Target, a plasmid stabilization protein (possibly one domain of it) from an unclassified Sphingomonas: MILRWSQTARDDLTDILLHIAADDPAMALRFIDGLTTVGEALLDAPRGYPIVDGIRAKNIRRRSYRGYGLYYRVMGERLTILRVLHGARDVHSLLDKNPATD

Starting binder, a nanobody: QVQLVETGGGLVQAGGSLRLSCAASGNDFRRRTSGWFRQAPGKQRELVAAILPNGSRTYADSVKGRFTISRDNTKGSVYLQMNSLKPEDTAVYYCAAPLGTVREGPQEYWGRGTQVTVSS

Backbone model:
């Protein structure tokens, strides 16, 4: 199984880094390192995290890390991290962005 | 013992180029988030560029298109190529990374900094 970060998820990570670095540069580096590590570790249990309910797209799962959700999908031999979003407040952005994956 | 060492700073005229290098002793930049920061006199230290473990890169708006961060996993070094330098780029440039020790969790390590001075 191959892990992939979508371009949107890569942008989410860099946006988070810039946001934290504005106030705490050292924390920004540690936090992003941790988020990335957690994302790579999804391969250890690809279906071990809950499916997100109440959205149109199917088979999107979420793993939480320190106030952020890593949203991903397993299809065949690929695990794709689709978004990295702060809290549940950004779930609507994911819904709006994924109508074509149905 | 982890030590970060920056090199490549100096005095350059506006429009010129410099290449900064950062090396870590006793540890390895491979697969770690690494960044370049700068601090001008009387200002707060600000992020200039970062490279993430997945290879994604980001830049401060003020340097985008002029600066390029890169990493050599063979040497364990991180670089900042600075082109089209402006007087406002004058600062001490610091390399930083969350490098591991035997303690739990990464700790950020900072270099001593290298001075970059851009004259008009």
């Amino acid at each position: 199984m191959i892990l992939r970060w979508s371009q949107t998820a890569r942008d989410d990570l860099t946006d988070i880094l810039l946001h934290i670095a504005a106030d705490d540069p050292a924390m920004a580096l540690r936090f992003i390192d941790g988020l990335t590590t957690v994302g790579e570790a999804l391969l250890d249990a690809p279906r071990g995290y809950p499916i997100v309910d109440g959205i149109r797209a199917k088979n999107i799962r979420r793993r939480s890390y320190r106030g952020y959700g890593l949203y991903y999908r397993v299809m065949g031999e690929r695990l794709t991290i689709l978004r990295v979003l702060h809290g549940a407040r950004d779930v609507h952005s994911l819904l709006d962005k994924n109508p074509a994956t149905d | 013992q982890v030590q970060l060492v920056e090199t490549g700073g100096g005095l350059v005229q506006a429009g010129g180029s410099l290449r900064l290098s950062c090396a870590a002793s006793g540890n390895d930049f491979r697969r770690r988030t690494s960044g370049w920061f700068r601090q001008a006199p009387g200002k707060q230290r600000e992020l200039v560029a970062a490279i993430l473990p997945n290879g994604s890169r980001t830049y401060a708006d003020s340097v985008k298109g002029r600066f390029t961060i890169s990493r050599d996993n063979t040497k364990g070094s991180v670089y900042l190529q600075m082109n089209s330098l402006k007087p406002e780029d004058t600062a001490v440039y610091y390399c930083a990374a969350p490098l591991g020790t035997v303690r739990e969790g990464p700790q950020e390590y900072w270099g001593r900094g290298t001075q970059v001075t851009v004259s008009s």

The site is a mostly helical face of the target, running from Arg10 to Thr36, with Trp5 joining from a strand. It mixes hydrophobic residues (Leu13, Leu17, Leu18, Leu29, Ile32) with charged ones (Arg10, Arg30, Asp33). The nanobody meets it with its three variable loops, CDR1 to CDR3, and part of its framework. Numbering runs sequentially along each chain and follows no antibody scheme.

Every structure and binding effect here is computed, and none is measured. Each mutant is made from and compared with the parent sequence, meaning the best design so far. Its substitutions are dropped unless it becomes the new parent.

## Mutant 1

What does Tyr59→Phe/Ala96→Val, in binder CDR2 and CDR3, do?

Result: Predicted binding is reduced. Phe59 only grazes target Leu18, as the tyrosine does. Val96 sits more firmly against target Leu29 than alanine, but binder Ala50 loses target Leu17. The added bulk may gain one contact at the expense of another, though neither substitution is tested alone.

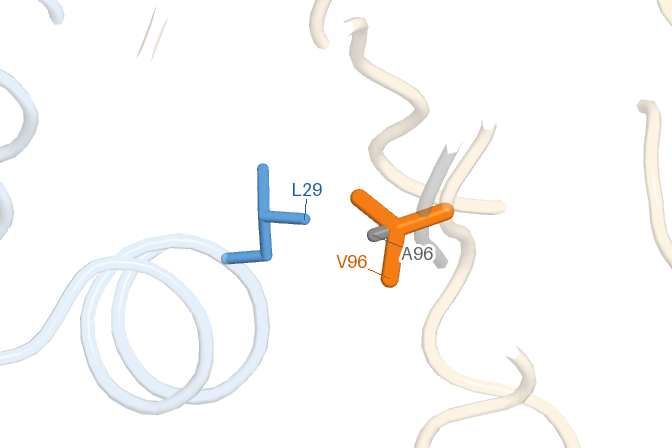
Ala96→Val beside target Leu29, with the old side chain gray, the new one orange and target residues blue. Only one of the repeated predictions is pictured each time, with dashes for its possible hydrogen bonds; only those that persist from model to model count as bonds in the text.

## Mutant 2

How does Thr58→Tyr/Ala97→Gly, again in CDR2 and CDR3, fare?

Result: The modelled interaction gets much weaker, and the binder cannot be placed reliably. In the parent, Thr58 rests on target Thr14 and Leu18, while Ala97 brushes target Leu29. A ring may crowd the first spot, or glycine may loosen CDR3.

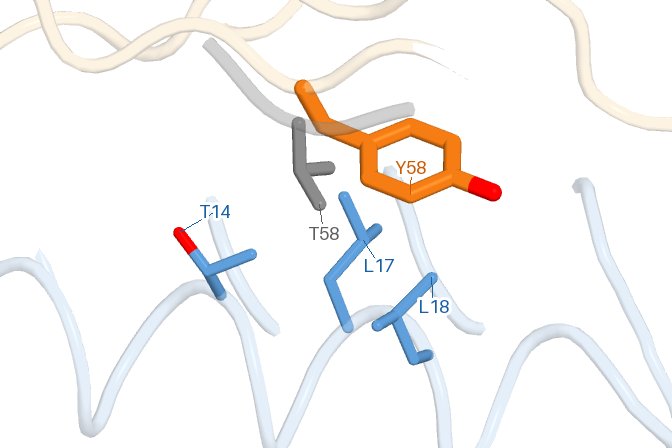
Thr58→Tyr with target Thr14, Leu17 and Leu18.

## Mutant 3

What follows from Asn54→Asp/Glu108→Phe, which moves a negative charge from CDR3 to CDR2?

Result: Predicted affinity falls sharply, with no dependable model of the complex. The parent's Asn54 touches target Trp5 and makes a backbone hydrogen bond with target Arg10. Its Glu108 lies against target Ala26 and forms a salt bridge with target Arg30, which phenylalanine cannot do. Either substitution could be responsible.

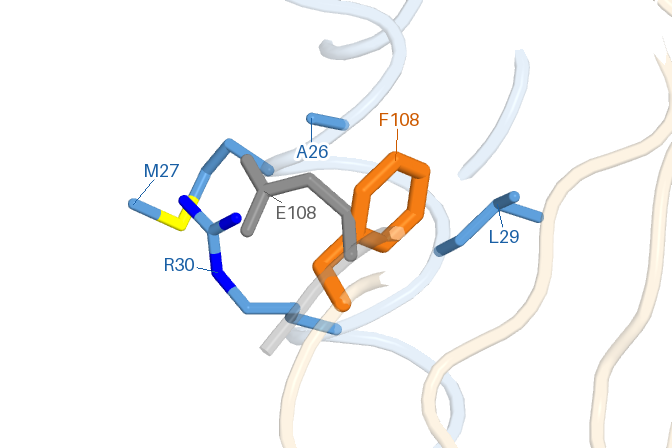
Glu108→Phe with target Ala26, Met27, Leu29 and Arg30.

## Mutant 4

What about Glu108→Leu on its own?

Result: This is expected to hurt badly, and the binder's placement is again uncertain. Leucine offers hydrophobic bulk but no charge or side-chain hydrogen bonds. The likely lesson is that the stretch around target Arg30 needs glutamate's polar tip.

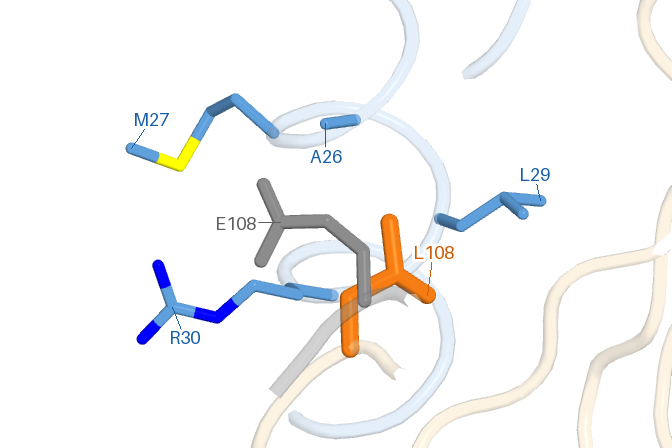
Glu108→Leu with target Ala26, Met27, Leu29 and Arg30.

## Mutant 5

What happens with Arg32→Ile, in binder CDR1?

Result: The substitution is predicted to weaken binding. Arginine forms a salt bridge with target Asp33, which isoleucine hardly reaches. Binder Thr58 picks up target Leu17, but that apparently does not repay the lost charge pairing.

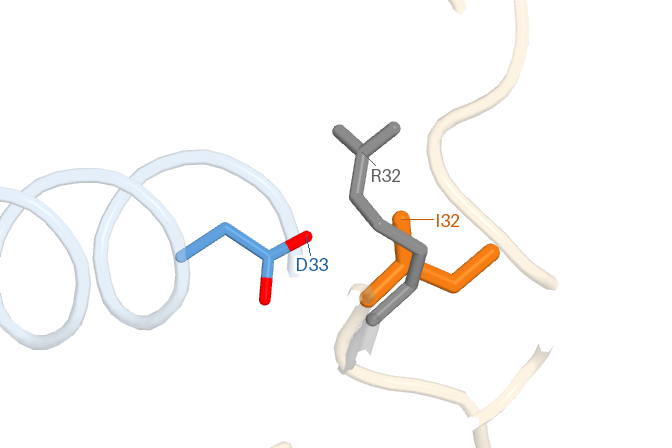
Arg32→Ile beside target Asp33.

## Mutant 6

Where does Ala50→Gln/Glu108→Asp, in CDR2 and CDR3, lead?

Result: Predicted binding is greatly reduced, and no trustworthy arrangement emerges. Aspartate keeps the charge of Glu108 but may be too short for its contacts around target Arg30. Glutamine, meanwhile, puts a larger polar group where Ala50 meets hydrophobic target Leu17. The two effects cannot be separated.

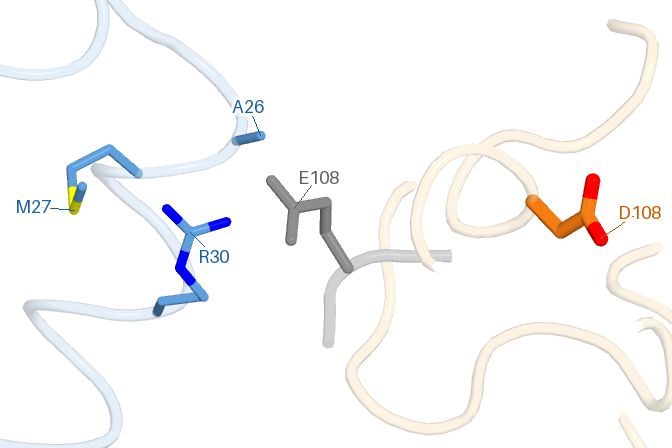
Glu108→Asp, laid onto the parent's pose, with target Ala26, Met27 and Arg30.

## Mutant 7

What does Thr33→Lys, in binder CDR1, do?

Result: Predicted affinity drops steeply, leaving the binding geometry unresolved. Thr33 nestles against target Leu29 and Asp33, hydrogen bonding to the aspartate through both backbone and side chain. Lysine might seem a natural partner for an acid, but it is probably too long for so close an approach.

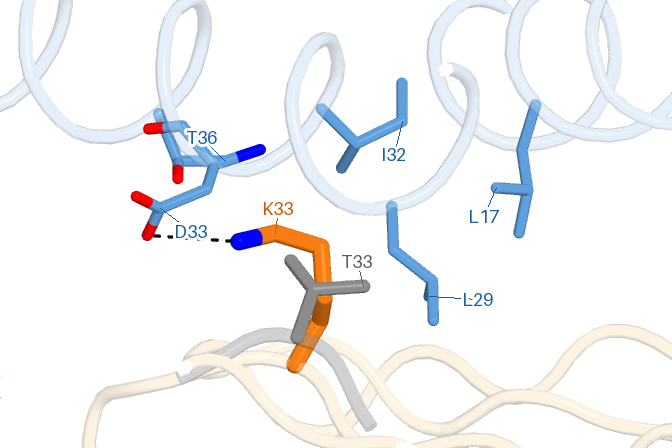
Thr33→Lys with target Leu17, Leu29, Ile32, Asp33 and Thr36.

## Mutant 8

How does Ser56→Gly/Ala97→Asp, in CDR2 and CDR3, compare?

Result: The pair is expected to hurt a great deal, and the model settles on no credible complex. Glycine removes the hydroxyl that lets Ser56 hydrogen bond to target Arg10, while Asp97 brings a charge near hydrophobic target Leu29. Both are plausible costs.

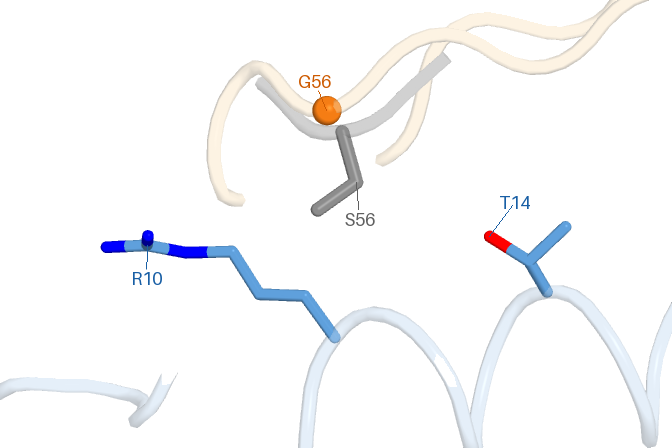
Ser56→Gly with target Arg10 and Thr14.

## Mutant 9

What comes of Arg32→Lys/Thr33→Ala, side by side in CDR1?

Result: Predicted binding is improved, and this mutant becomes the parent sequence. Lys32 stays positive but only skims target Asp33 in this model. Ala33 keeps the backbone hydrogen bond and close contact with that aspartate, while giving up the side-chain hydrogen bond and target Leu29.

Elsewhere, binder Asn54 gains target Thr36, and binder Glu108 shifts its packing from target Arg30 to Leu29. Binder Ala50 and Leu52 lose target Leu17 and Thr14, respectively. Smaller side chains may let the loop settle better, but the contacts do not clearly explain the gain, and neither substitution can take sole credit.

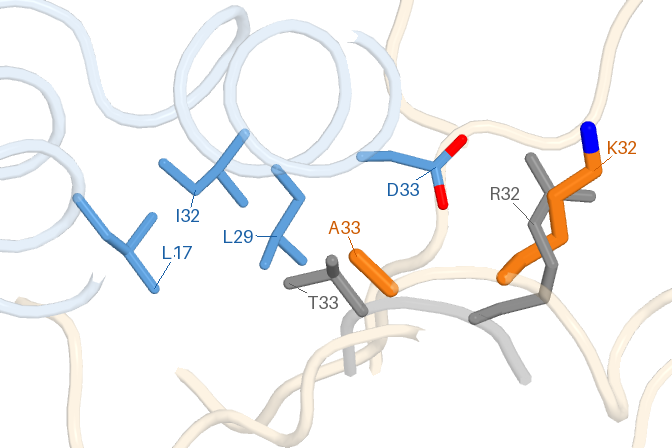
Arg32→Lys/Thr33→Ala with target Leu17, Leu29, Ile32 and Asp33.

## Mutant 10

What happens with Gly55→Ile, in binder CDR2?

Result: Predicted affinity rises, so Ile55 joins Lys32 and Ala33 in the parent sequence. Glycine makes no lasting contact, whereas isoleucine lies against target Trp5, Arg10 and Thr36, taking over the Trp5 and Thr36 contacts from binder Pro53 and Asn54. Binder Thr58 also gains a hydrogen bond to target Thr14 and contact with target Leu17 and Leu18. The branched side chain probably buries surface that glycine leaves open.

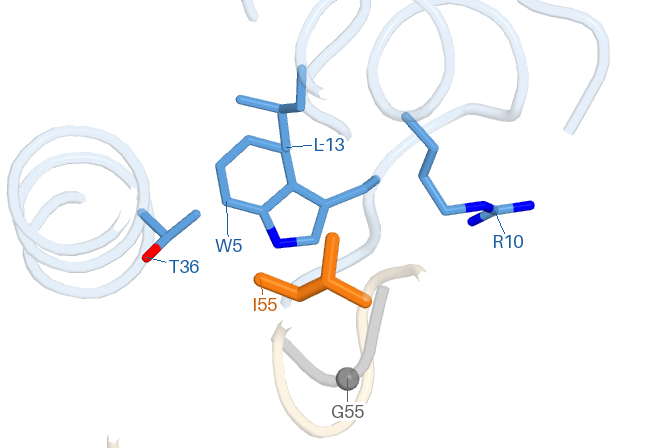
Gly55→Ile with target Trp5, Arg10, Leu13 and Thr36.

## Mutant 11

What does Ser34→Tyr/Gly35→Lys, at the end of CDR1, do?

Result: The modelled interaction becomes far weaker, and the binder has no well-defined position. Both original residues are small and only lightly touch target Leu29. There may be too little room for the replacements, and lysine also brings a charge toward a hydrophobic surface.

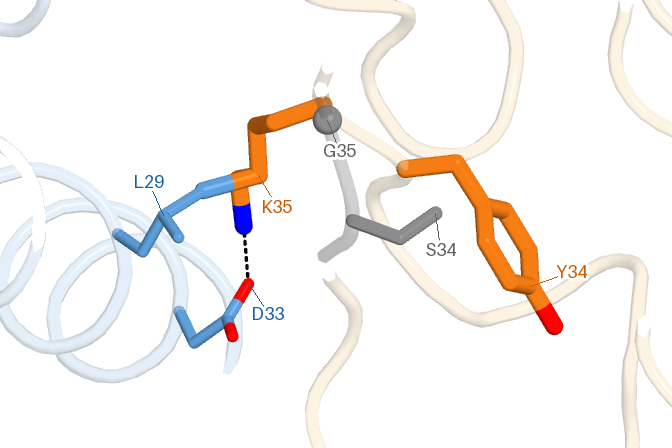
Ser34→Tyr/Gly35→Lys with target Leu29 and Asp33.

## Mutant 12

And Gly35→Trp alone?

Result: It is predicted to weaken binding severely. Tryptophan reaches target Leu17, Leu29 and Ile32, far beyond glycine's light touch, and binder Glu108 gains a salt bridge with target Arg30. Yet binder Ala33 loses both its hydrogen bond and its packing with target Asp33, and binder Pro98 loses target Arg30. The ring seems to act as a wedge, so new contacts need not mean a better fit.

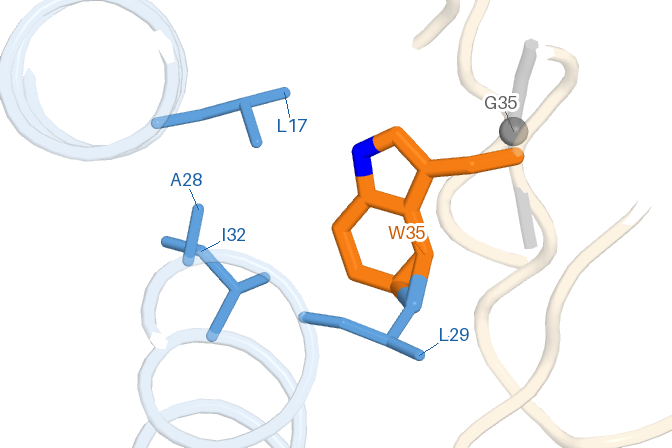
Gly35→Trp with target Leu17, Ala28, Leu29 and Ile32.

## Mutant 13

How does Gln107→Trp, in binder CDR3, fare?

Result: Predicted affinity falls. Tryptophan lies against target Arg30, which glutamine scarcely meets. However, binder Pro98 loses target Leu29 and Arg30, and binder Glu108 loses target Leu29. Fitting the ring in probably disturbs the rest of the loop.

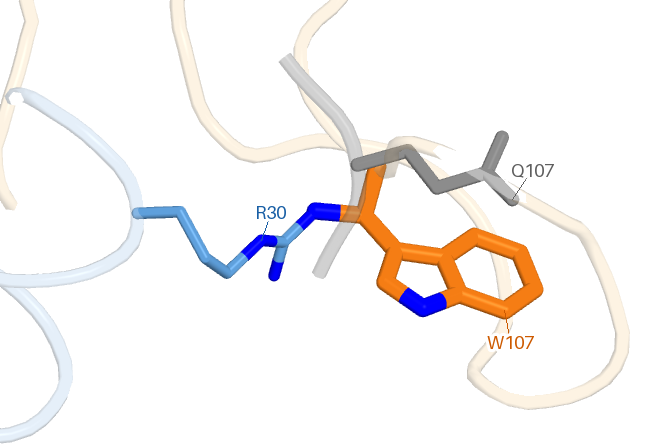
Gln107→Trp beside target Arg30.

## Mutant 14

What follows from Thr58→Glu, in CDR2?

Result: Predicted binding is sharply reduced. Glutamate retains the hydrogen bond to target Thr14 and contact with target Thr14 and Leu17, but loses target Leu18. Binder Glu108 also slips off target Leu29. Compact, uncharged threonine likely suits this partly hydrophobic spot better than a longer acid.

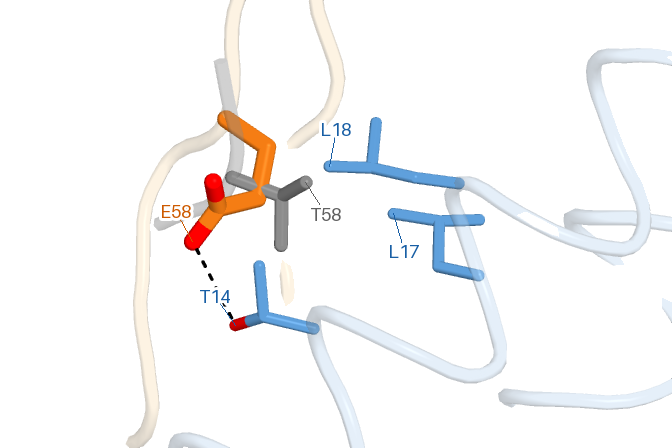
Thr58→Glu with target Thr14, Leu17 and Leu18.

## Mutant 15

What does Ala96→Ser, in CDR3, do?

Result: Predicted binding is essentially unchanged, and the parent keeps Ala96. Both side chains make only glancing contact with target Leu29, so the added hydroxyl seems to have little to gain or disrupt.

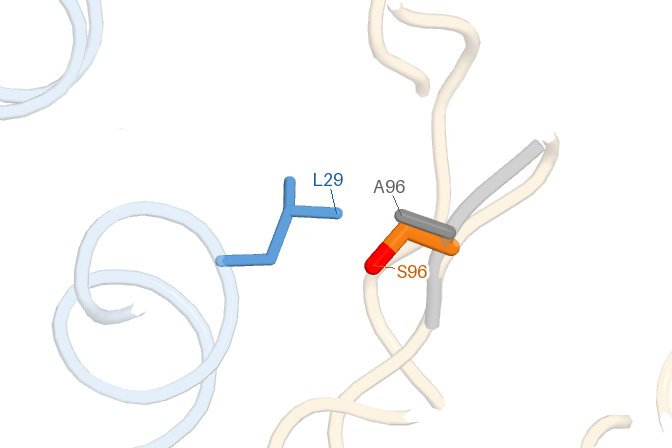
Ala96→Ser beside target Leu29.

## Mutant 16

Where does Arg31→Ser/Ser34→Tyr, both in CDR1, lead?

Result: The modelled interaction gets much weaker. Before and after, binder position 31 just brushes target Asp33 and position 34 just brushes target Leu29. The losses lie elsewhere: binder Ala33 no longer presses against target Asp33, nor binder Glu108 against target Leu29. An altered loop shape could explain this, though the responsible substitution is unclear.

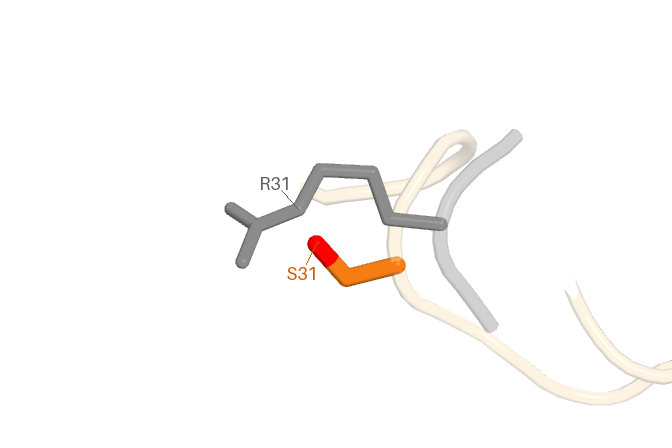
Arg31→Ser, with no target residue close enough to be drawn.

## Mutant 17

What about Gly35→Gln/Pro98→Leu, in CDR1 and CDR3?

Result: This combination is expected to hurt considerably. Gln35 gains a hydrogen bond to the backbone of target Pro25 and firmer contact with target Leu29. Leu98 covers target Leu29, Arg30 and Asp33, just as proline does. But binder Ala33 lets go of target Asp33, and binder Phe37 of target Pro25. The echo of Gly35→Trp suggests crowding at position 35, although losing proline's rigidity may contribute.

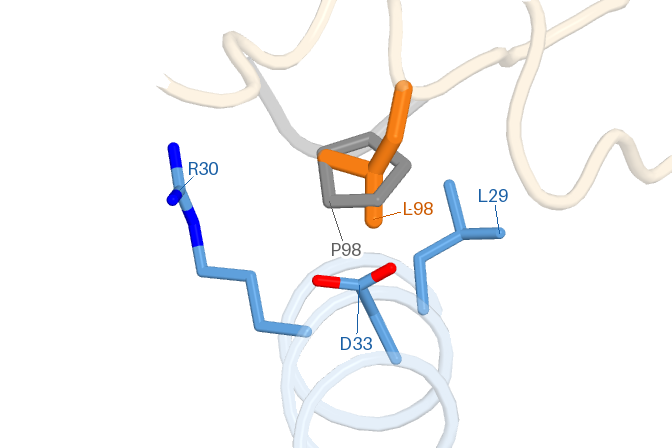
Pro98→Leu with target Leu29, Arg30 and Asp33.

## Mutant 18

How does Ile55→Gly/Glu108→Leu, in CDR2 and CDR3, compare?

Result: Predicted affinity falls a long way. Gly55 gives up target Trp5 and Thr36 and barely reaches target Arg10, although binder Asn54 and Pro53 recover the first two and binder Ala33 gains target Leu29. Leu108 sits on target Ala26, Leu29 and Arg30, but lacks the hydrogen bonds that this parent's Glu108 makes to the backbone of the latter two. Given mutants 4 and 10, both substitutions probably cost something.

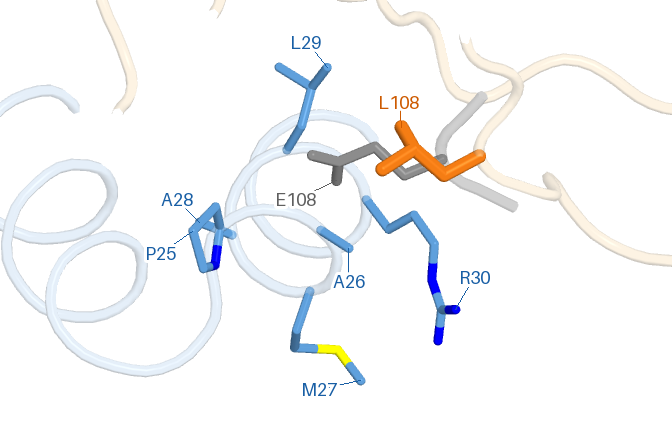
Glu108→Leu with target Pro25, Ala26, Leu29, Arg30 and their neighbors.

## Mutant 19

What comes of Ser34→Leu/Leu52→Ala, in CDR1 and CDR2?

Result: Predicted binding is greatly reduced, and the binder shifts on the target. Leu34, like serine, only grazes target Leu29, while Ala52 loses the hold that leucine has on target Leu13 and Ile32. Binder Ile55 trades target Trp5 for Leu13, binder Asn54 picks up target Trp5 and Thr36, and binder Ala33 detaches from target Asp33. A lost hydrophobic anchor is a plausible cause, but Ser34→Leu may share the blame.

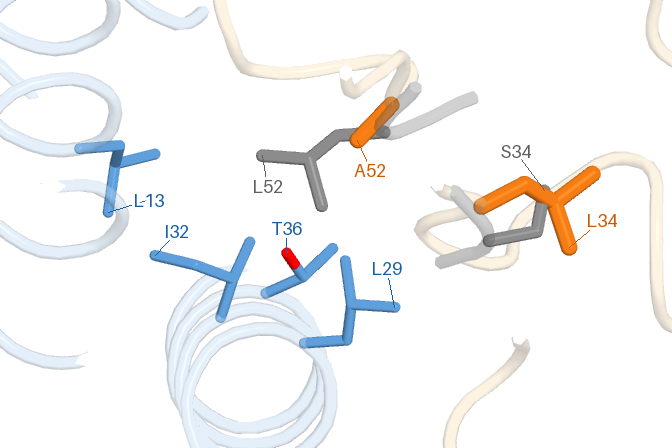
Ser34→Leu/Leu52→Ala with target Leu13, Leu29, Ile32 and Thr36.

## The final design

The best design is mutant 10, carrying Arg32→Lys/Thr33→Ala/Gly55→Ile: QVQLVETGGGLVQAGGSLRLSCAASGNDFRRKASGWFRQAPGKQRELVAAILPNISRTYADSVKGRFTISRDNTKGSVYLQMNSLKPEDTAVYYCAAPLGTVREGPQEYWGRGTQVTVSS

Its predicted binding is much stronger than that of the starting nanobody, and its interface is modelled with confidence. In this final model, binder Lys32 does form a salt bridge with target Asp33.

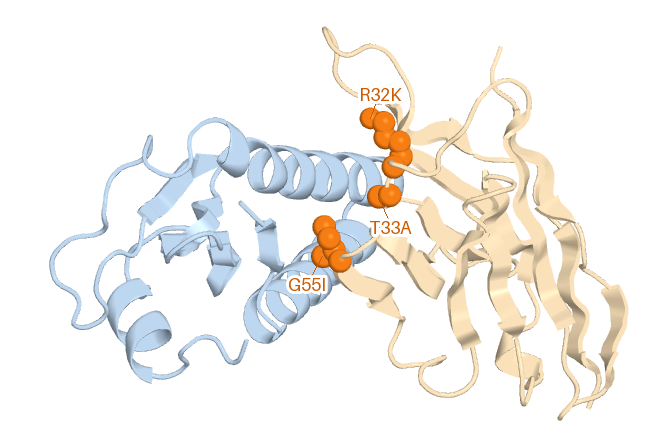
The whole final complex, with the target pale blue, the binder pale orange and the side chains that differ from the start as orange spheres.

## What this target wants

In CDR2, the predictions favor a branched hydrophobic residue at binder position 55, with isoleucine covering target Trp5, Arg10 and Thr36. They also favor compact Thr58 against target Thr14, Leu17 and Leu18. Binder Leu52 appears to anchor on target Leu13 and Ile32, though it is never changed alone.

Around target Asp33, the favored arrangement is a positive side chain at binder position 32 and a small one at 33, whose backbone hydrogen bonds to the aspartate. Along target Ala26 to Arg30, it is binder Glu108, with its polar contacts, together with binder Pro98. Framework residues Phe37, Leu47 and Trp110 complete the modelled interface against target Leu17, Ala21, Pro25 and Leu29, but their importance is untested.

The predictions argue against hydrophobic replacements at binder positions 32 and 108, lysine at 33, glutamate at 58, tryptophan at 107, and bulk at 35 and probably 34. Here, extra size is favored where it fills open space, and disfavored where it costs the existing contacts with target Leu29, Arg30 and Asp33.